Biochemist: The target is the protein with UniProt accession B3QQE0.

Target sequence: MKINLDRTSSGFCIGVQGTIHVAEEKLNQSGELYCLGDVVHNEVEVKRLEALGMETIDIPAFEELRDAEVLIRAHGEPPSTYETARRNNLAITDTTCPVVAKLQKTAKMLHQLGYQVIIYGKKIHPEVIGINGQCNDEGVVIKHPDLSDEAEIAPLDLGRKTALISQTTMDVPGFYELKKNLEKLFAEHGHRNPGTKSGEWMAVRDIDITSEKTGGRAMPELVYKDTICRQVSSRNGKLRDFALANDCIVFAAGRKSSNGQVLYSICKDANPHSYFIEDVDEIQPEWFVGENGKPVESVGICGATSTPMWLLEKVANYIGKTFGDDSGNPDA

Starting nanobody: EVQLVESGGGVVQPGRSLRLSCAASGFTFSSYTMHWVRQAPGKGLEWIGWIYRSGSTFYNPSLKSLVTISRDDSTNTLYLQMNSLRAEDTAIYYCARVHLKDTGDAFDYWGKGTLVTVSS

Structural biologist: All structures and effects here come from computation, not experiment.

Biochemist: What does Leu100Phe/Lys101Ser/Asp102Glu do in the binder's CDR3?

Structural biologist: It is expected to make little difference, so the starting sequence remains the working design. Glu102 keeps the aspartate's charge and rests against target Val99 as before. Position 100 has no lasting partner either way, and Ser101 gives up only a glancing contact with target Arg230.

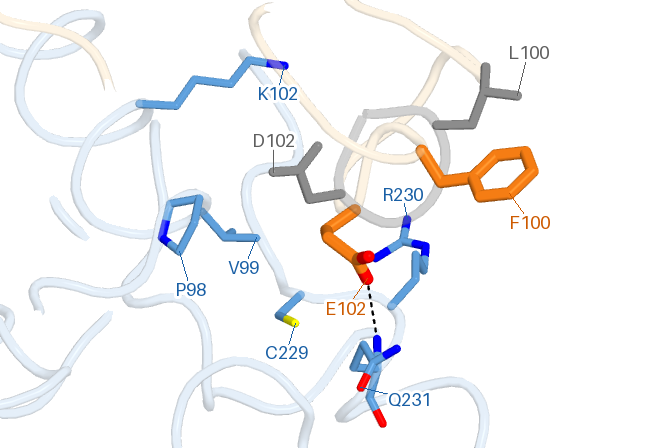
Asp102Glu and Leu100Phe near target Val99 and Arg230, with old side chains gray, new ones orange and target residues blue. Dashes in these pictures mark polar contacts in a single prediction; the description keeps to bonds found in a majority of the models.

Biochemist: And Thr33Tyr/Asp102Ser?

Structural biologist: That is expected to hurt badly. Thr33 in CDR1 and Asp102 lie against target Pro98 and Val99 respectively, and the variant cannot be placed reliably. Tyrosine may be too bulky beside the proline, but either substitution could be responsible.

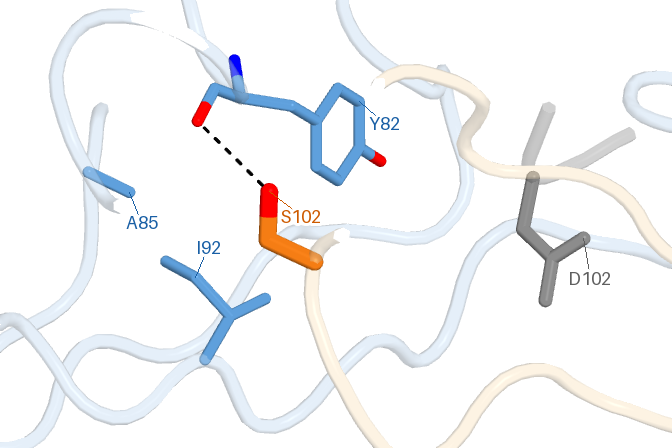
Asp102Ser with target Tyr82, Ala85 and Ile92, the old binder overlaid on the new pose.

Biochemist: What about Arg53Ser/Ser56Trp/Lys101Trp/Asp105His?

Structural biologist: This too should hurt severely. It removes the binder side chains that form salt bridges with target Asp94 and Lys225 and a hydrogen bond with Tyr82. It also puts tryptophan where little Ser56 meets target Val22. Lost pairing or crowding could matter, but the new arrangement is too uncertain to say.

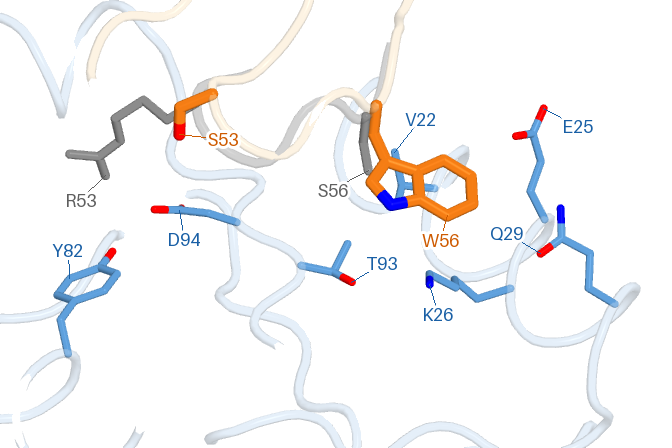
Ser56Trp and Arg53Ser with target Val22, Tyr82 and Asp94.

Biochemist: How does Ser31Glu/Thr103Phe/Gly104Ser/Asp105Glu fare?

Structural biologist: It is expected to help slightly and becomes the working design. In CDR1, Glu31 replaces serine's hydrogen bonds to target Lys105 with a salt bridge. Binder position 105 loses its bridge to target Lys225 but escapes the like charge of target Asp206, while Phe103 and Ser104 find no stable partners. Better charge matching may explain the gain.

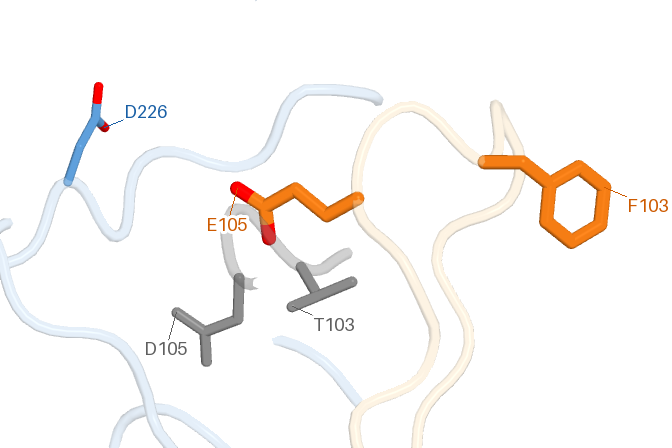
Thr103Phe and Asp105Glu with target Asp226, the old binder overlaid on the new pose.

Biochemist: What happens with His35Val alone?

Structural biologist: It is predicted to hurt greatly. His35 in CDR1 sits against target Pro98, and with valine the binder has no dependable placement. A short, branched side chain probably cannot replace the ring, either against the proline or in supporting neighboring binder residues.

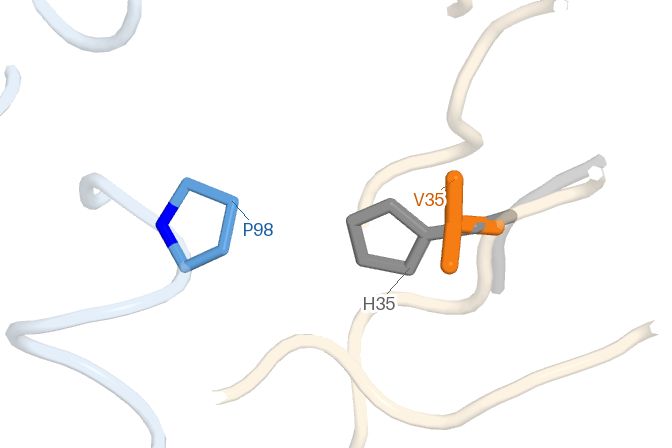
His35Val with target Pro98.

Biochemist: And His99Tyr/Asp102Gly/Phe103Trp in CDR3?

Structural biologist: The combination is expected to hurt. Trp103 reaches target Ile14, where phenylalanine had no regular partner, but Tyr99 and Gly102 only graze the surface. Meanwhile, binder Thr33 and Ser54 lose their packing against target Pro98 and Asp94. Those losses may outweigh the new CDR3 contacts.

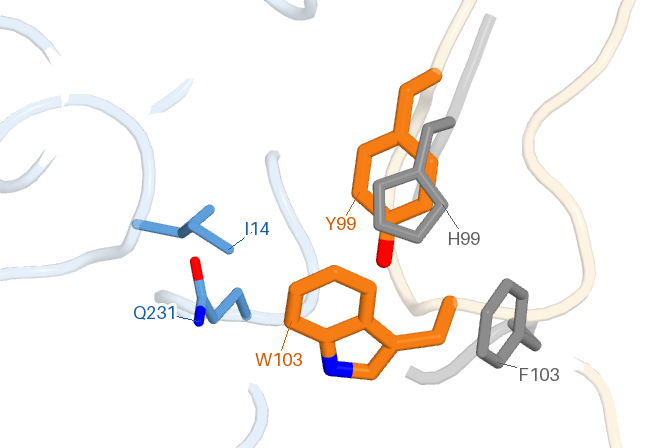
His99Tyr and Phe103Trp with target Ile14 and Gln231.

Biochemist: What about just His99Tyr/Asp102Gly?

Structural biologist: That pair should also hurt, so the setback does not require tryptophan. Tyr99 makes no persistent contact, like the histidine, and Gly102 only skims target Arg230 and Gln231. Binder Leu100 and Phe103 gain packing on target Val99, but binder Asp108 loses its salt bridge to target Lys102, suggesting a costly loop rearrangement.

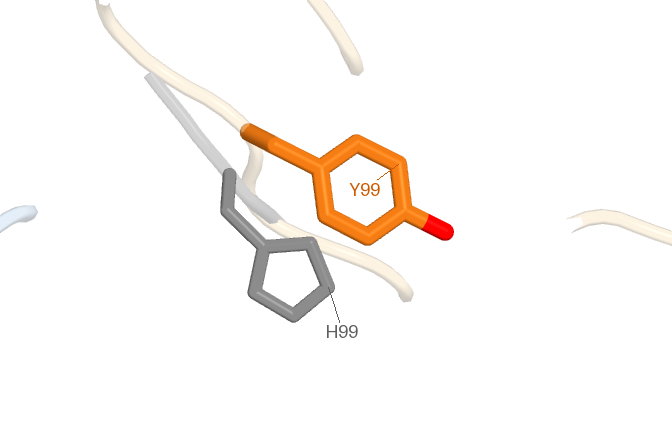
His99Tyr, with no target residue near enough to draw.

Biochemist: How about Val98Asp/Lys101Ser/Asp102Gly/Phe107Tyr?

Structural biologist: This variant is expected to help, and it becomes the working design. Asp98 lies against target Lys102 as valine did, now offering an opposite charge. Ser101 trades lysine's packing on target Gln231 for light contacts around it, Gly102 stays peripheral, and Tyr107 is unengaged. Binder Glu31 also gains a backbone hydrogen bond to target Lys105. Charge and smaller loop residues may both contribute, though no substitution is isolated.

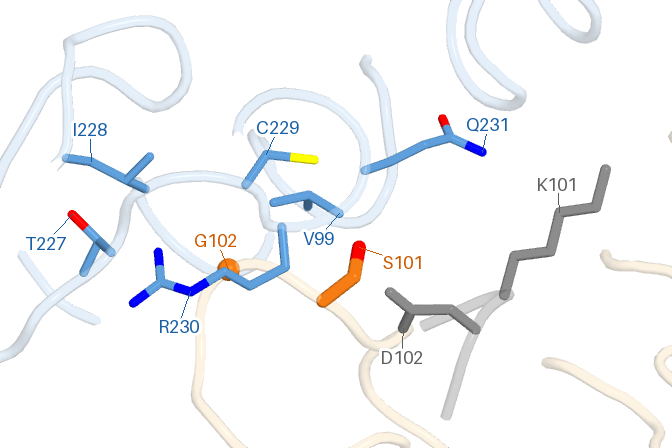
Lys101Ser and Asp102Gly with target Val99 and Thr227 through Gln231, the old binder overlaid on the new pose.

Biochemist: What does Trp50Phe/Ser101Leu/Tyr109Leu do?

Structural biologist: The prediction is that it hurts. Trp50 in CDR2 spans target Ile14, Gly15 and Pro98, whereas the smaller phenylalanine covers only Pro98. Leu109 loses tyrosine's hydrogen bond to target Thr210 and most of its contact with Ile207. Leu101 settles against target Gln231, apparently without making up the difference.

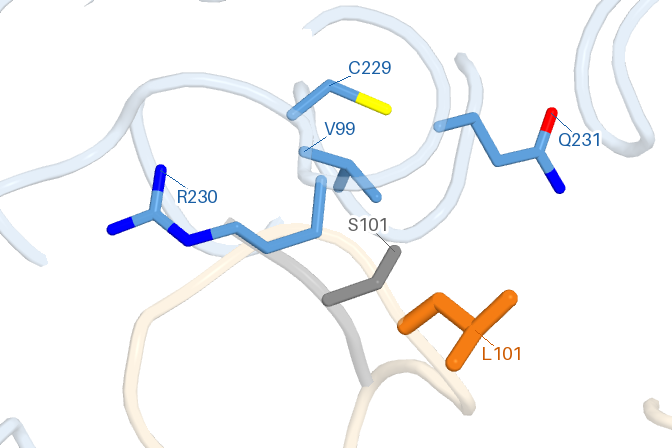
Ser101Leu with target Val99, Cys229, Arg230 and Gln231.

Biochemist: And Arg53Ser/Phe103Glu/Asp108His?

Structural biologist: The expected effect is roughly neutral, and the working design stays. Ser53 gives up arginine's bonds to target Tyr82 and Asp94, but removes a positive charge near target Lys105. Glu103 turns faint contacts into a salt bridge with target Lys225, although close to the acidic Asp206. His108 exchanges a bridge to target Lys102 for a hydrogen bond to the backbone of target Ile207. Gains and losses seem to cancel.

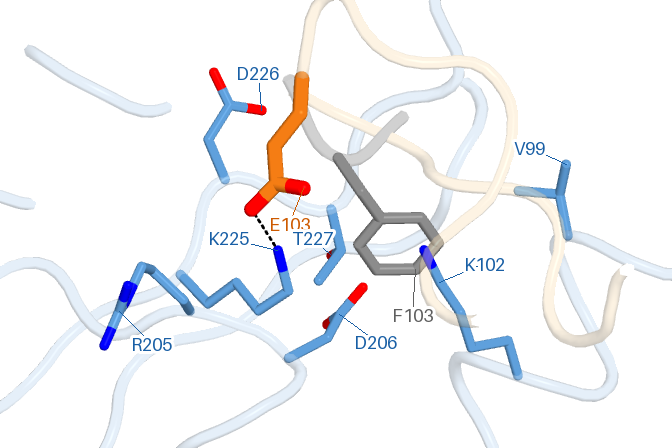
Phe103Glu with target Lys102, Asp206 and Lys225.

Biochemist: How does His99Tyr/Phe103Trp/Ala106Gly/Tyr107Phe fare?

Structural biologist: It should help a little, and is carried forward as the working design. Tyr99 keeps histidine's contact with target Pro98, adds Val99, and hydrogen-bonds through its backbone to target Lys102. Trp103 replaces several fleeting contacts with packing on the hydrophobic target Ile14. Positions 106 and 107 remain unengaged. Tyr99 and Trp103 were part of an unfavorable variant earlier, so their value probably depends on the surrounding loop.

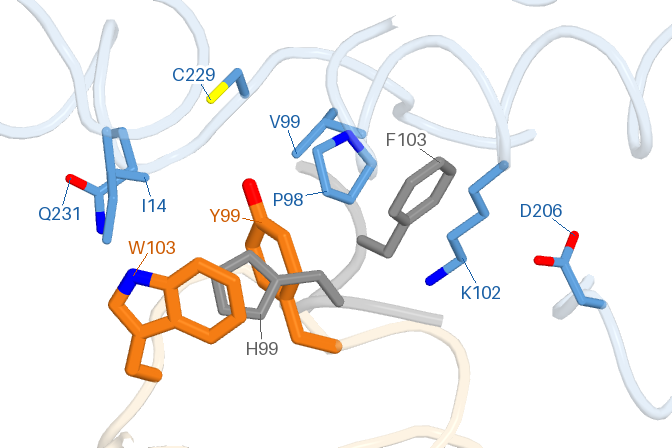
His99Tyr and Phe103Trp with target Ile14, Pro98, Val99 and Lys102.

Biochemist: What about Trp50Ala/Phe58Leu/Tyr109Phe?

Structural biologist: Expect that to hurt a great deal. Alanine removes the ring covering target Ile14, Gly15 and Pro98, and leucine replaces the ring lying along the target helix at Gln17, Gly18 and His21. No trustworthy arrangement emerges. Binder Tyr109 makes only marginal contact in the working design, so the CDR2 losses are the likelier cause.

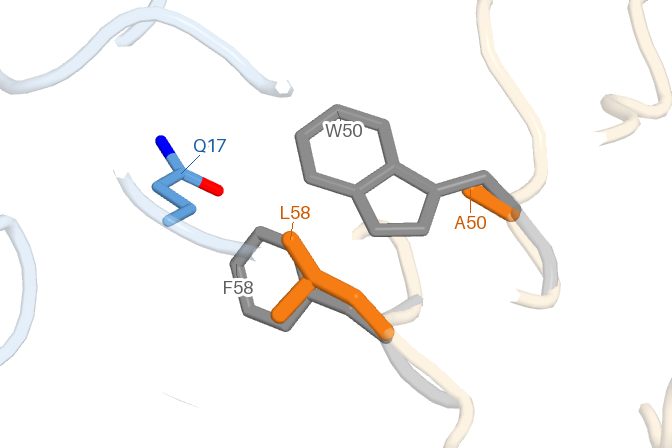
Phe58Leu and Trp50Ala with target Gln17, the old binder overlaid on the new pose.

Biochemist: And Ser104Lys/Glu105Ser/Phe107Tyr?

Structural biologist: Together they are expected to hurt. These positions had little contact before, but now the binder shifts: Ser105 and Tyr107 form hydrogen bonds within the target stretch from Arg205 to Asp208, while Lys104 stays free. Binder Tyr99 loses target Pro98, Val99 and Lys102, which may cost more than the new bonds supply.

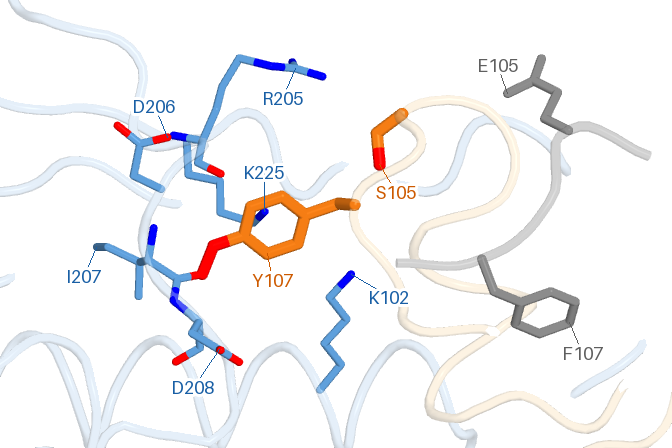
Phe107Tyr and Glu105Ser with target Arg205 through Asp208, the old binder overlaid on the new pose.

Biochemist: What does Glu105Lys do by itself?

Structural biologist: Reversing that charge is predicted to hurt. Glu105 brushes target Arg230, whereas lysine finds no partner. Binder Asp98 gains a salt bridge to target Lys102, but Tyr99 comes away from target Pro98 and Val99. A positive charge near the arginine may unsettle the loop, though so faint a contact does not fully explain the result.

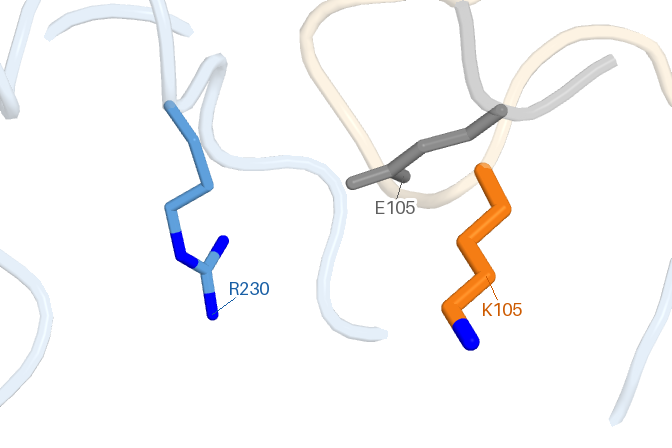
Glu105Lys with target Arg230.

Biochemist: Which design comes out best overall?

Structural biologist: The working design, carrying Ser31Glu/Val98Asp/His99Tyr/Lys101Ser/Asp102Gly/Thr103Trp/Gly104Ser/Asp105Glu/Ala106Gly. Together these are expected to help greatly relative to the start, with moderate confidence in the modelled interface.

Final sequence: EVQLVESGGGVVQPGRSLRLSCAASGFTFSEYTMHWVRQAPGKGLEWIGWIYRSGSTFYNPSLKSLVTISRDDSTNTLYLQMNSLRAEDTAIYYCARDYLSGWSEGFDYWGKGTLVTVSS

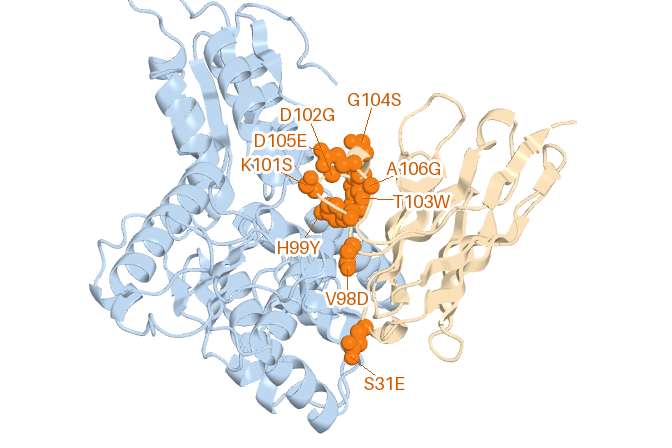
The final complex, with the target pale blue, the binder pale orange and side chains that differ from the start as orange spheres.

Biochemist: So what does this target want from a binder?

Structural biologist: The predictions favor aromatic coverage of two helical target patches, Ile14 to Val22 and Pro98 to Val99. Binder His35, Trp47, Trp50, Tyr52 and Phe58 supply it, alongside small Thr33 and Ser56. Of these, only His35 is tested alone. Tyr99 and Trp103 extend that coverage in a CDR3 that also carries Asp98 and small residues at 101, 102 and 106.

They also favor acidic side chains near the target's lysines: binder Glu31 by Lys105, and binder Asp98 and Asp108 by Lys102. Binder Arg53 pairs with target Asp94, though it and Asp108 can be replaced when other contacts appear to compensate.

They argue against valine at binder position 35, lysine at 105, and combinations that shrink the CDR2 aromatics or enlarge positions 33 or 56. New peripheral contacts look like a poor trade when they cost the packing on target Pro98.